# A minibinder interface on a Marinococcus acetyltransferase

The target was a putative acetyltransferase from Marinococcus, possibly a single domain of it. The binding site combined a strand near the N-terminus, the loop following it, and neighbouring strands and helices.

Target sequence: MTEQIILRPVAAEDEKDINILRRQPSVMHYALGLPSERRASNQSYIEGLTENDHVVVAEYDQHVVGIGSLEVLGGRLHYYGRTAMAVHDEFQNQGIGSLLLDQLLDIADNYLGLLRLELDVVEGNERAVQLYKNRGFETEGTLRKAHFARGSYYNVLVMGRLNTALFPED

Starting minibinder, 84 residues: MSYDEFIEELIERARRGEVDKEEIRRALEEQLARTEDEDDRLFLEINLRWLEGPRAARPFFAELNRRGIKIFDRAGFIPVPDRR

Folding the sequences together gives this model.
């Protein structure tokens, strides 16, 4: 499966596949931090992206089946990014999340020089939490009942990652 | 001009609307004709095919992935004006 996965930048032509991806049950349940849909249907995800957004897609058989995003904050927070990922339900547990995250970490660490990355993850999403921990994210807090899906309220973990190579030693 | 300097300048001009698609293609083709480095050539080919769409660029991204090179290693890719 992963040998047929192609990682590339997002393109305007991906809009339909991205809309399908965002409506996958697990994505609707667990995907936090992606640019929110401002309209109920057919609004362009791509039109909402700016120069501060770095978006990679995972393509399989000419369709987008995964997306990872990095948003660089502005002004005094230009060293600070937020990441988010979503993978199509039928393609989960195949390492696609790791592939997407590693692309985002590379640009964050080696090209943008970001000191801090942050993400939100629904409490109980143990596979995602472990994926992030393996890449240097640590849980920094719990937002109580900060997510609503499938008629229920869920806690959200806030995880942060510091680029320790940029910290001066005390 | 190195590939990195070339592509960064071209990306900025494209973002500012200072070049159209055909001007971008011509600049990429001229740089490719002058480039011998295998990795530089791959990134130039990706940018050329990217002008036509993700389908045209797919084999080159597949090659980039196979070689373990991250897609954002070289200053990113030219934002594409309206392809249609």
């Amino acid at each position: 499966m992963t040998e047929q996965i192609i990682l590339r930048p997002v393109a305007a032509e991906d809009e339909k596949d991205i809309n399908i991806l965002r409506r996958q049950p697990s994505v609707m349940h667990y995907a936090l931090g992606l640019p929110s849909e401002r309209r109920a249907s057919n609004q362009s995800y791509i039109e909402g992206l700016t120069e501060n957004d770095h978006v990679v897609v995972a393509e399989y058989d000419q369709h987008v089946v995964g997306i990872g995003s990095l948003e660089v904050l502005g002004g005094r927070l230009h060293y600070y990014g937020r990441t988010a990922m979503a993978v199509h339900d039928e393609f989960q547990n195949q390492g696609i999340g790791s592939l997407l995250l590693d692309q985002l970490l590379d640009i964050a660490d080696n090209y943008l020089g970001l000191l801090r990355l942050e993400l939100d993850v629904v409490e109980g999403n143990e596979r995602a939490v472990q994926l992030y921990k393996n890449r240097g994210f640590e849980t920094e807090g719990t937002l109580r009942k900060a997510h609503f899906a499938r008629g229920s309220y869920y806690n959200v973990l806030v995880m942060g990652r510091l680029n320790t190579a940029l910290f001066p030693e005390d | 001009m190195s590939y990195d300097e070339f592509i960064e300048e071209l990306i900025e001009r494209a973002r500012r609307g200072e070049v159209d698609k055909e001007e971008i293609r011509r600049a990429l083709e001229e740089q490719l004709a002058r480039t011998e480095d295998e990795d530089d050539r791959l990134f130039l080919e990706i940018n050329l095919r990217w002008l036509e769409g993700p389908r045209a660029a797919r084999p080159f991204f597949a090659e980039l992935n196979r070689r373990g090179i991250k897609i954002f290693d070289r200053a990113g890719f030219i934002p594409v004006p309206d392809r249609r």

Binder helix 4 lay along target residues I6 to P9, while binder strand 1 reached the target helix bearing Q103, I107 and Y111. Each round mutated the incumbent, meaning the best design so far. Residues below belong to the binder unless marked as the target's. All structures and binding outcomes were computational predictions, and none was measured.

## The C-terminal loop and the surrounding interface

In round 1, P79R+P81L was predicted to improve binding and became the incumbent. Neither proline had made steady contact with the target. R79, in strand 2, made none either, but L81, in the C-terminal loop, lay against target Y111, as did F72. Elsewhere, the hydrogen bond between R55 and target Q62 disappeared. A leucine covering an aromatic ring offered a plausible source of the gain, although the two mutations were not separated.

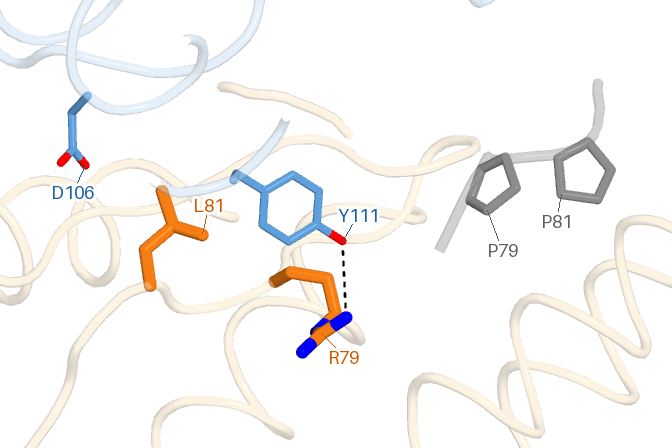
P81L and P79R near target D106 and Y111, with the old binder overlaid on the new pose, old side chains in gray, new ones in orange and target residues in blue. Throughout, dashed lines are the polar contacts of just the one model drawn; the text follows the consensus of the predictions, so the two can differ.

Round 2 introduced W50E+R74Y+D82R, which was predicted to impair binding severely. W50, in helix 3, had rested on target P9 and A11, whereas glutamate found no lasting contact. Y74, in strand 1, lay more fully against target Y111 than arginine had, and loop position 82 remained out of contact. Exchanging a broad ring for a carboxylate beside a nonpolar patch was the likeliest cost, though not an isolated one.

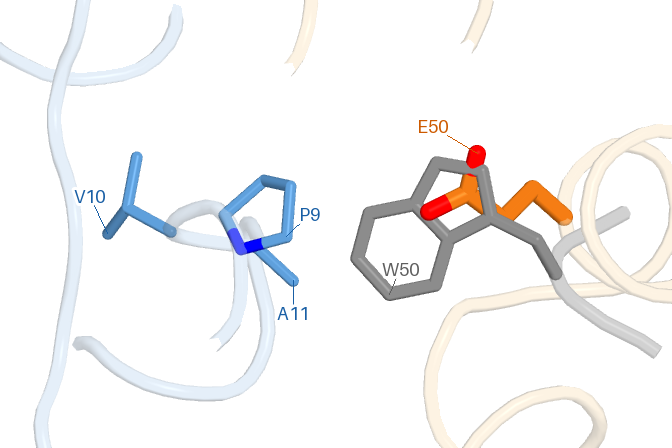
W50E beside target P9, V10 and A11.

The round 3 variant, R58K+F72R+D73F, was predicted to bind far more weakly. In the incumbent, R58 of helix 4 formed a salt bridge with target E59 and lay against target I6 and Q62. In strand 1, F72 covered target I107 and Y111, and D73 met target P9. The variant could not be placed reliably on the target, so no new contacts were available to explain the result.

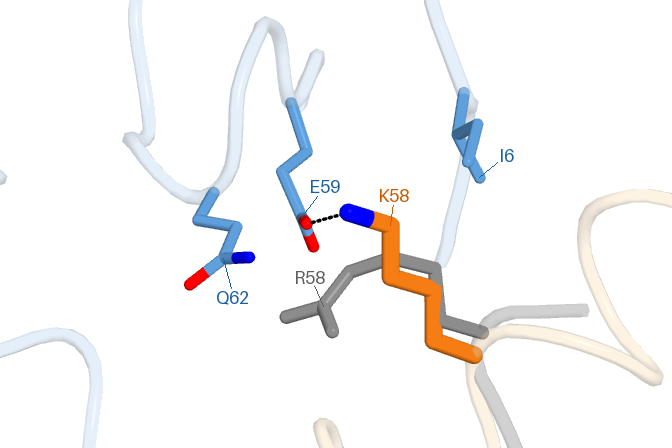
R58K with target I6, E59 and Q62.

D82R alone, in round 4, was predicted to improve binding and was carried forward. The aspartate had lacked a steady partner, and the arginine only grazed target N110. Its loop neighbours, however, both engaged target D106, L81 through packing and R83 through a salt bridge. Replacing a negative charge with a positive one may have eased the loop's approach to this acidic residue. The result also suggested that the loss in round 2 involved W50E, R74Y or both.

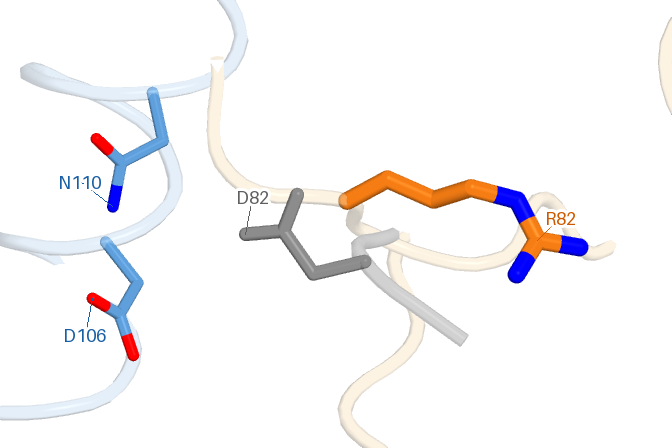
D82R near target D106 and N110.

## Helix 4 and the target's N-terminal region

Round 5 tested N65M in helix 4, and the design was predicted to bind more weakly. N65 had touched target I6 and formed a hydrogen bond with the backbone of target L7. Methionine lay against both residues but could not replace that bond, and the hydrogen bonds from R66 and the A62 backbone to target Q4 also vanished. Nonpolar contact apparently did not make up for these polar interactions.

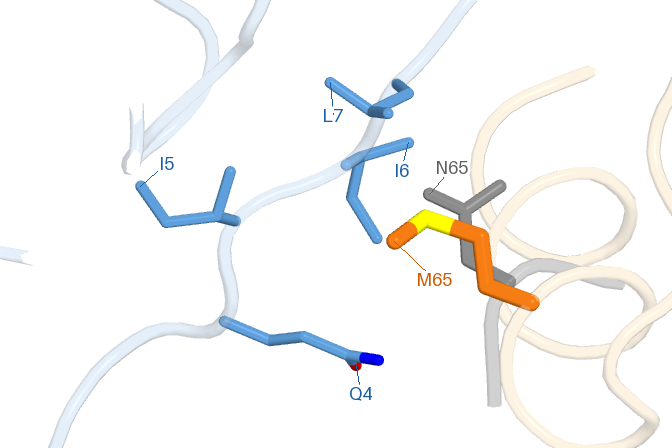
N65M alongside target Q4, I5, I6 and L7.

In round 6, A62L+R83N was predicted to impair binding. Leucine kept the helix 4 contact with target I6, but position 62 lost its backbone hydrogen bond to target Q4, and N65 and R66 lost their hydrogen bonds as well. In the loop, N83 gave up the salt bridge with target D106. A new salt bridge between R58 and target E3 evidently did not compensate. Either crowding at position 62 or the missing loop charge could have been responsible.

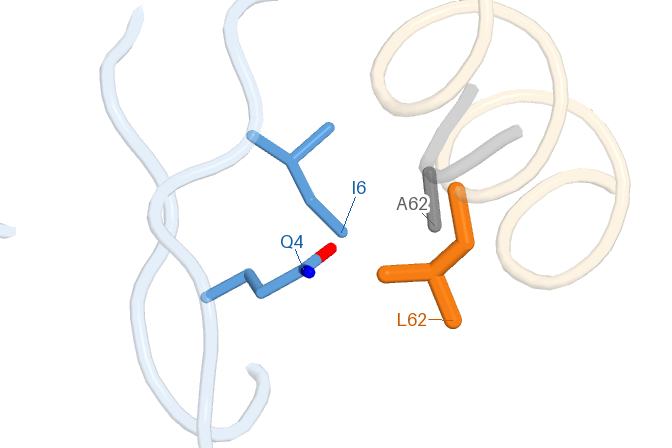
A62L next to target Q4 and I6.

Much weaker binding was predicted for W50Y+A62H in round 7. Tyrosine merely brushed target V10 and A11, giving up tryptophan's packing against target P9. Histidine, like leucine before it, retained target I6, while both hydrogen bonds to target Q4 were lost. A smaller ring in helix 3 and a bulkier residue in helix 4 may each have spoiled the fit.

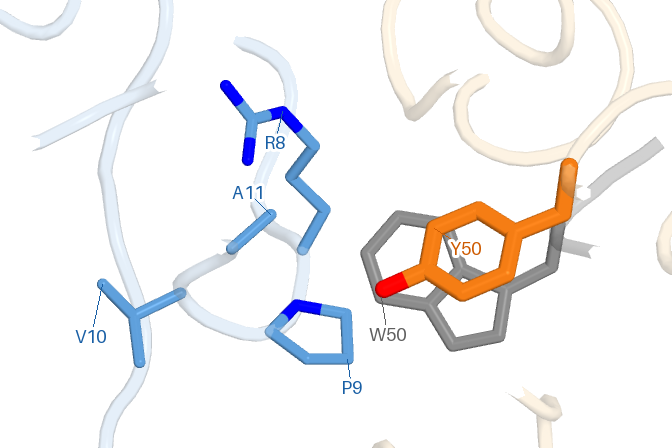
W50Y with target R8, P9, V10 and A11.

N65D, the sole mutation of round 8, was predicted to impair binding greatly. Aspartate held no steady contact, and nearby A62 and R66 lost their contacts with the target, although R55 and K70 gained hydrogen bonds elsewhere. Aspartate resembles asparagine in shape but is charged and lacks its side-chain hydrogen-bond donor. This suggested that N65 donated its bond to the backbone carbonyl of target L7, which a carboxylate would repel.

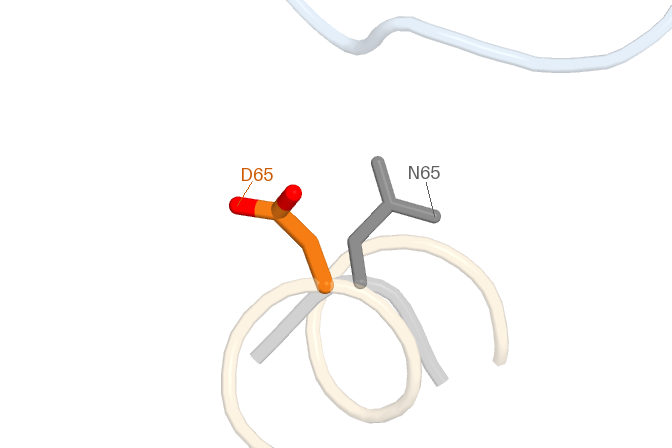
N65D, with the old binder overlaid on the new pose and no target residue near enough to draw.

Round 9 combined R15N+P54W+R66Q and gave a design predicted to bind more weakly. At the start of helix 4, tryptophan preserved proline's contacts with target R8, A11 and E13 and added target E59 and Q62. However, N15 in helix 1 lost the salt bridge to target E51, and Q66 in helix 4 lost the hydrogen bond to target Q4. Those losses may have outweighed the broader contact, or proline's rigidity may itself have mattered.

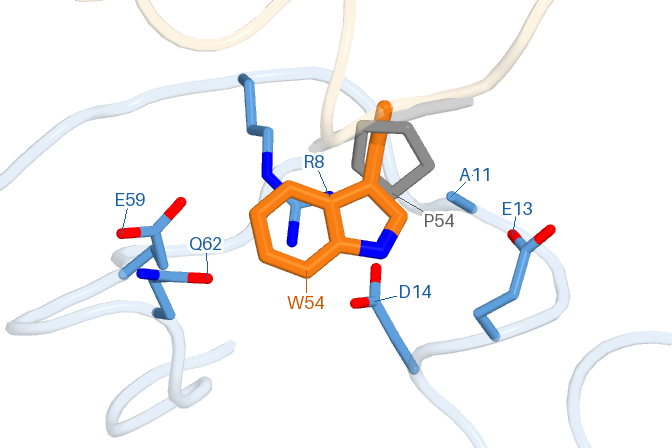
P54W among target R8, A11, E13, D14, E59 and Q62.

In round 10, P54R+F72I+R74M was predicted to impair binding. R54 retained proline's packing and formed a salt bridge with target D14, but it also brought positive charge close to target R8. In strand 1, I72 kept the phenylalanine's partners and added target H54, while M74 replaced a hydrogen bond to target Y111 with packing. Both bonds to target Q4 disappeared. Repulsion and lost hydrogen bonds were plausible costs, though no single mutation could be blamed.

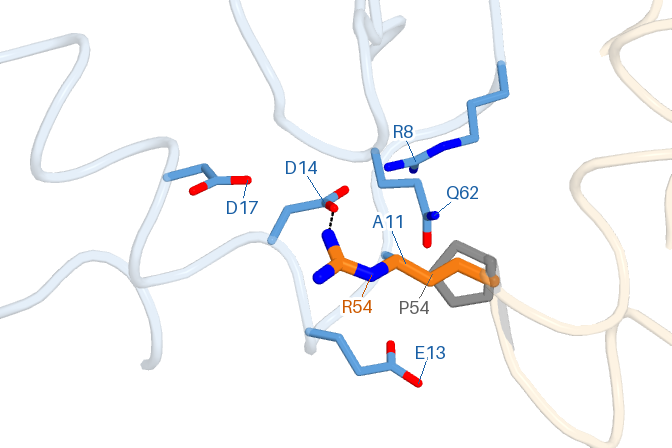
P54R among target R8, A11, E13, D14, D17 and Q62.

With R58Y+R82N, in round 11, the binder was predicted to bind far more weakly. Tyrosine still lay against target E59 but could not form arginine's salt bridge, and it no longer reached target I6 or Q62. N82 lost only a glancing contact with target N110. The broken charge pair in helix 4 seemed the more likely cause, although the loop had also shed a positive charge.

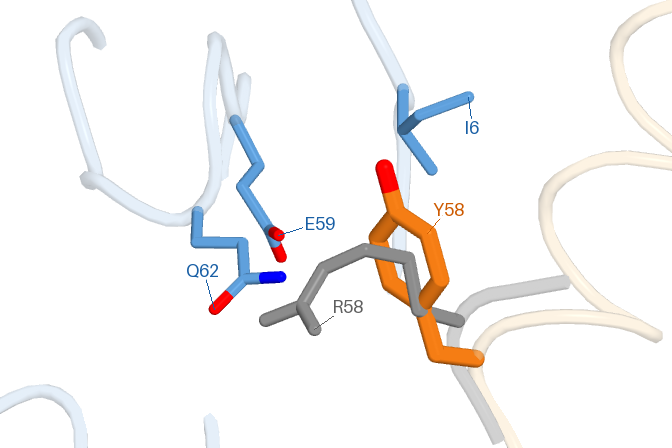
R58Y beside target I6, E59 and Q62.

Round 12 brought F61W+F72K+R84I, which was predicted to impair binding sharply. W61, in helix 4, met target R8 and P9 as phenylalanine had, whereas K72, in strand 1, left target I107 and Y111. Terminal position 84 had no steady partner before or after. The binder shifted on the target, with W50 losing target P9 and P54 losing target R8. The larger ring, the charge introduced at a nonpolar patch, or both may have displaced it.

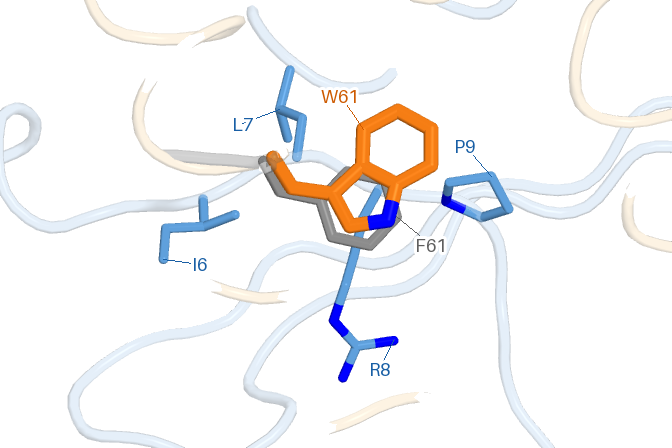
F61W with target I6, L7, R8 and P9.

N65Y, in round 13, was predicted to weaken binding considerably. Tyrosine only skimmed target Q4, I5 and L99, giving up asparagine's contact with target I6 and its bond to the target L7 backbone. Methionine, aspartate and tyrosine had all forfeited this bond, supporting the inference that the position suited a compact, neutral amide.

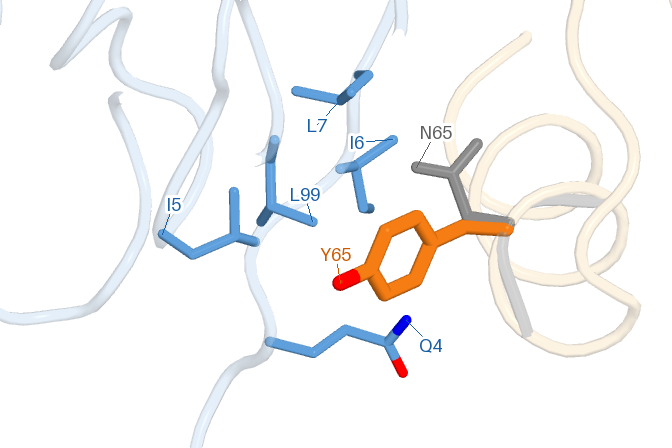
N65Y near target Q4, I5, I6, L7 and L99.

## Strand 1 and the surface around target P9

In round 14, E23A+F60L+I71V was predicted to improve binding, and all three mutations entered the incumbent. Positions 23 in helix 2 and 60 in helix 4 had no steady target contact in either form. In strand 1, valine kept isoleucine's contact with target P9 but lost the backbone hydrogen bond to target Q103. K70 gained packing against target Q103 and I107, and R55 regained its bond to target Q62, while R15 lost its salt bridge. The binder may have settled differently, but this mixed exchange did not clearly explain the gain.

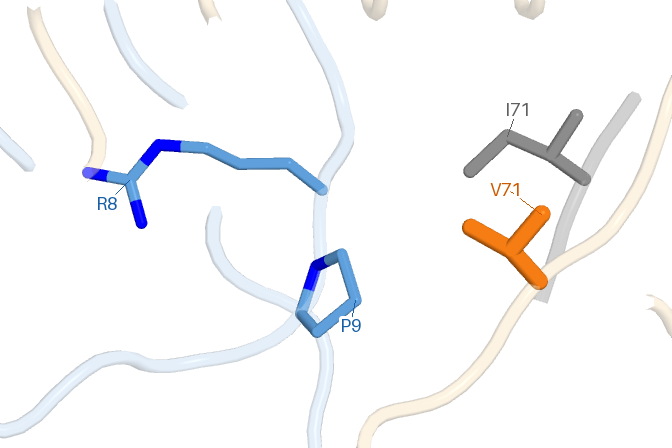
I71V beside target R8 and P9.

The round 15 design, I46A+G53D, was predicted to bind much more weakly. G53, in the loop before helix 4, had lightly touched target E13, and aspartate placed a like charge beside that glutamate. The binder moved, and P54 lost contact with target R8 and E13. Repulsion was a reasonable explanation, although shortening I46 in helix 3, which had no steady target contact before or after, could have disturbed the binder's own packing.

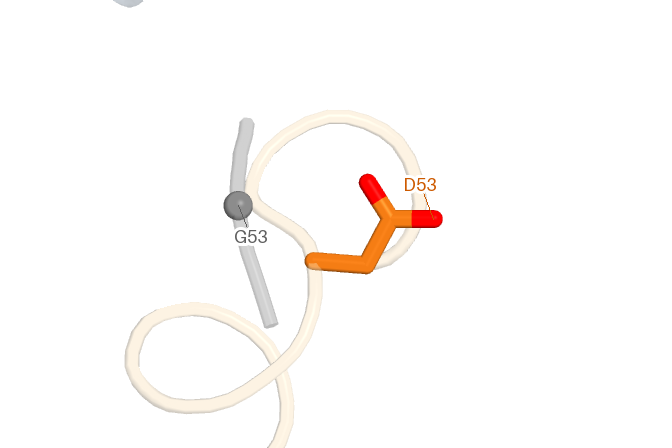
G53D, with the old binder superimposed on the new pose and no target residue close enough to show.

Round 16 tested F61Y alone, which was predicted to impair binding severely. This helix 4 ring still lay against target R8 and P9, and the only contact lost was that of F72 with target H54. The contacts thus did little to explain so large an effect. The added hydroxyl may have been buried without room or a partner, consistent with the result for the variant carrying the bulkier tryptophan.

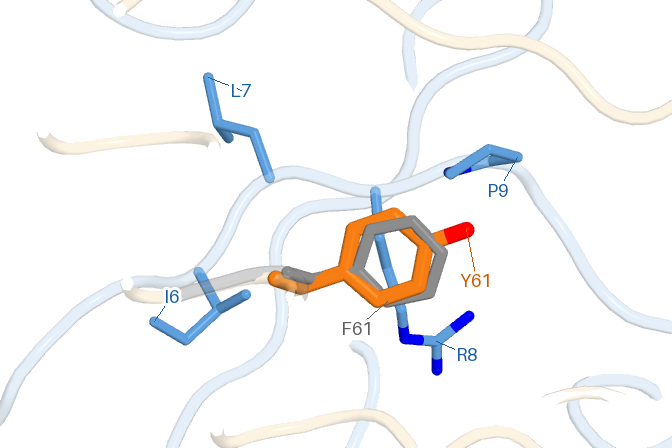
F61Y alongside target I6, L7, R8 and P9.

In round 17, weaker binding was predicted for R74V. In the incumbent, this strand 1 arginine now formed a salt bridge with target E51, whereas valine lay against target Y111. R15 took over the pairing with target E51, but K70 lost target I107 and Y111, and R55 lost its hydrogen bond. A long, charged side chain appeared preferable here, in keeping with the earlier variants that included tyrosine or methionine.

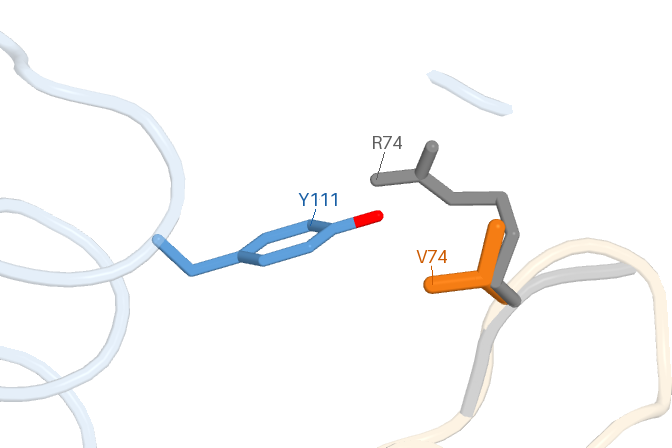
R74V near target Y111, with the old binder overlaid on the new pose.

## The interface as a whole

The best design overall came from round 14. It carried E23A+F60L+I71V+P79R+P81L+D82R, had a confidently modelled interface and was predicted to bind far more tightly than the starting design.

Final sequence: MSYDEFIEELIERARRGEVDKEAIRRALEEQLARTEDEDDRLFLEINLRWLEGPRAARPLFAELNRRGIKVFDRAGFIRVLRRR

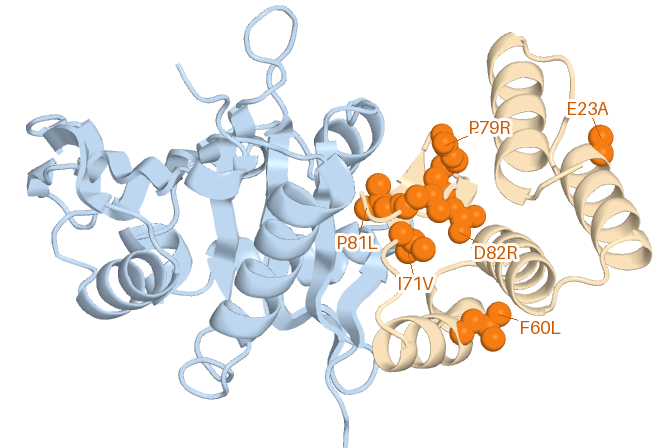
The whole final complex, with the target in pale blue, the binder in pale orange and side chains that differ from the start as orange spheres.

The predictions favored a nonpolar centre around target P9, supplied by W50, F61 and V71, beside a hydrogen bond from N65 to the target L7 backbone. Single mutations gave the clearest support for phenylalanine at 61, asparagine at 65, and arginine at 74 and 82. Around this centre, the preferred design met target acids with basic side chains: R58 paired with target E59, R74 with target E51, and K70 and R83 with target D106. L81 added hydrophobic cover for target I107 and Y111.

Combined mutations suggested, less firmly, keeping tryptophan at 50, arginine at 58, a hydrophobic residue at 72 and compact residues at 53, 54 and 62. The predictions argued against adding a hydroxyl to the ring at 61, placing like charges beside target R8, E13 or D106, and trading a well-placed hydrogen bond or salt bridge for bulk alone.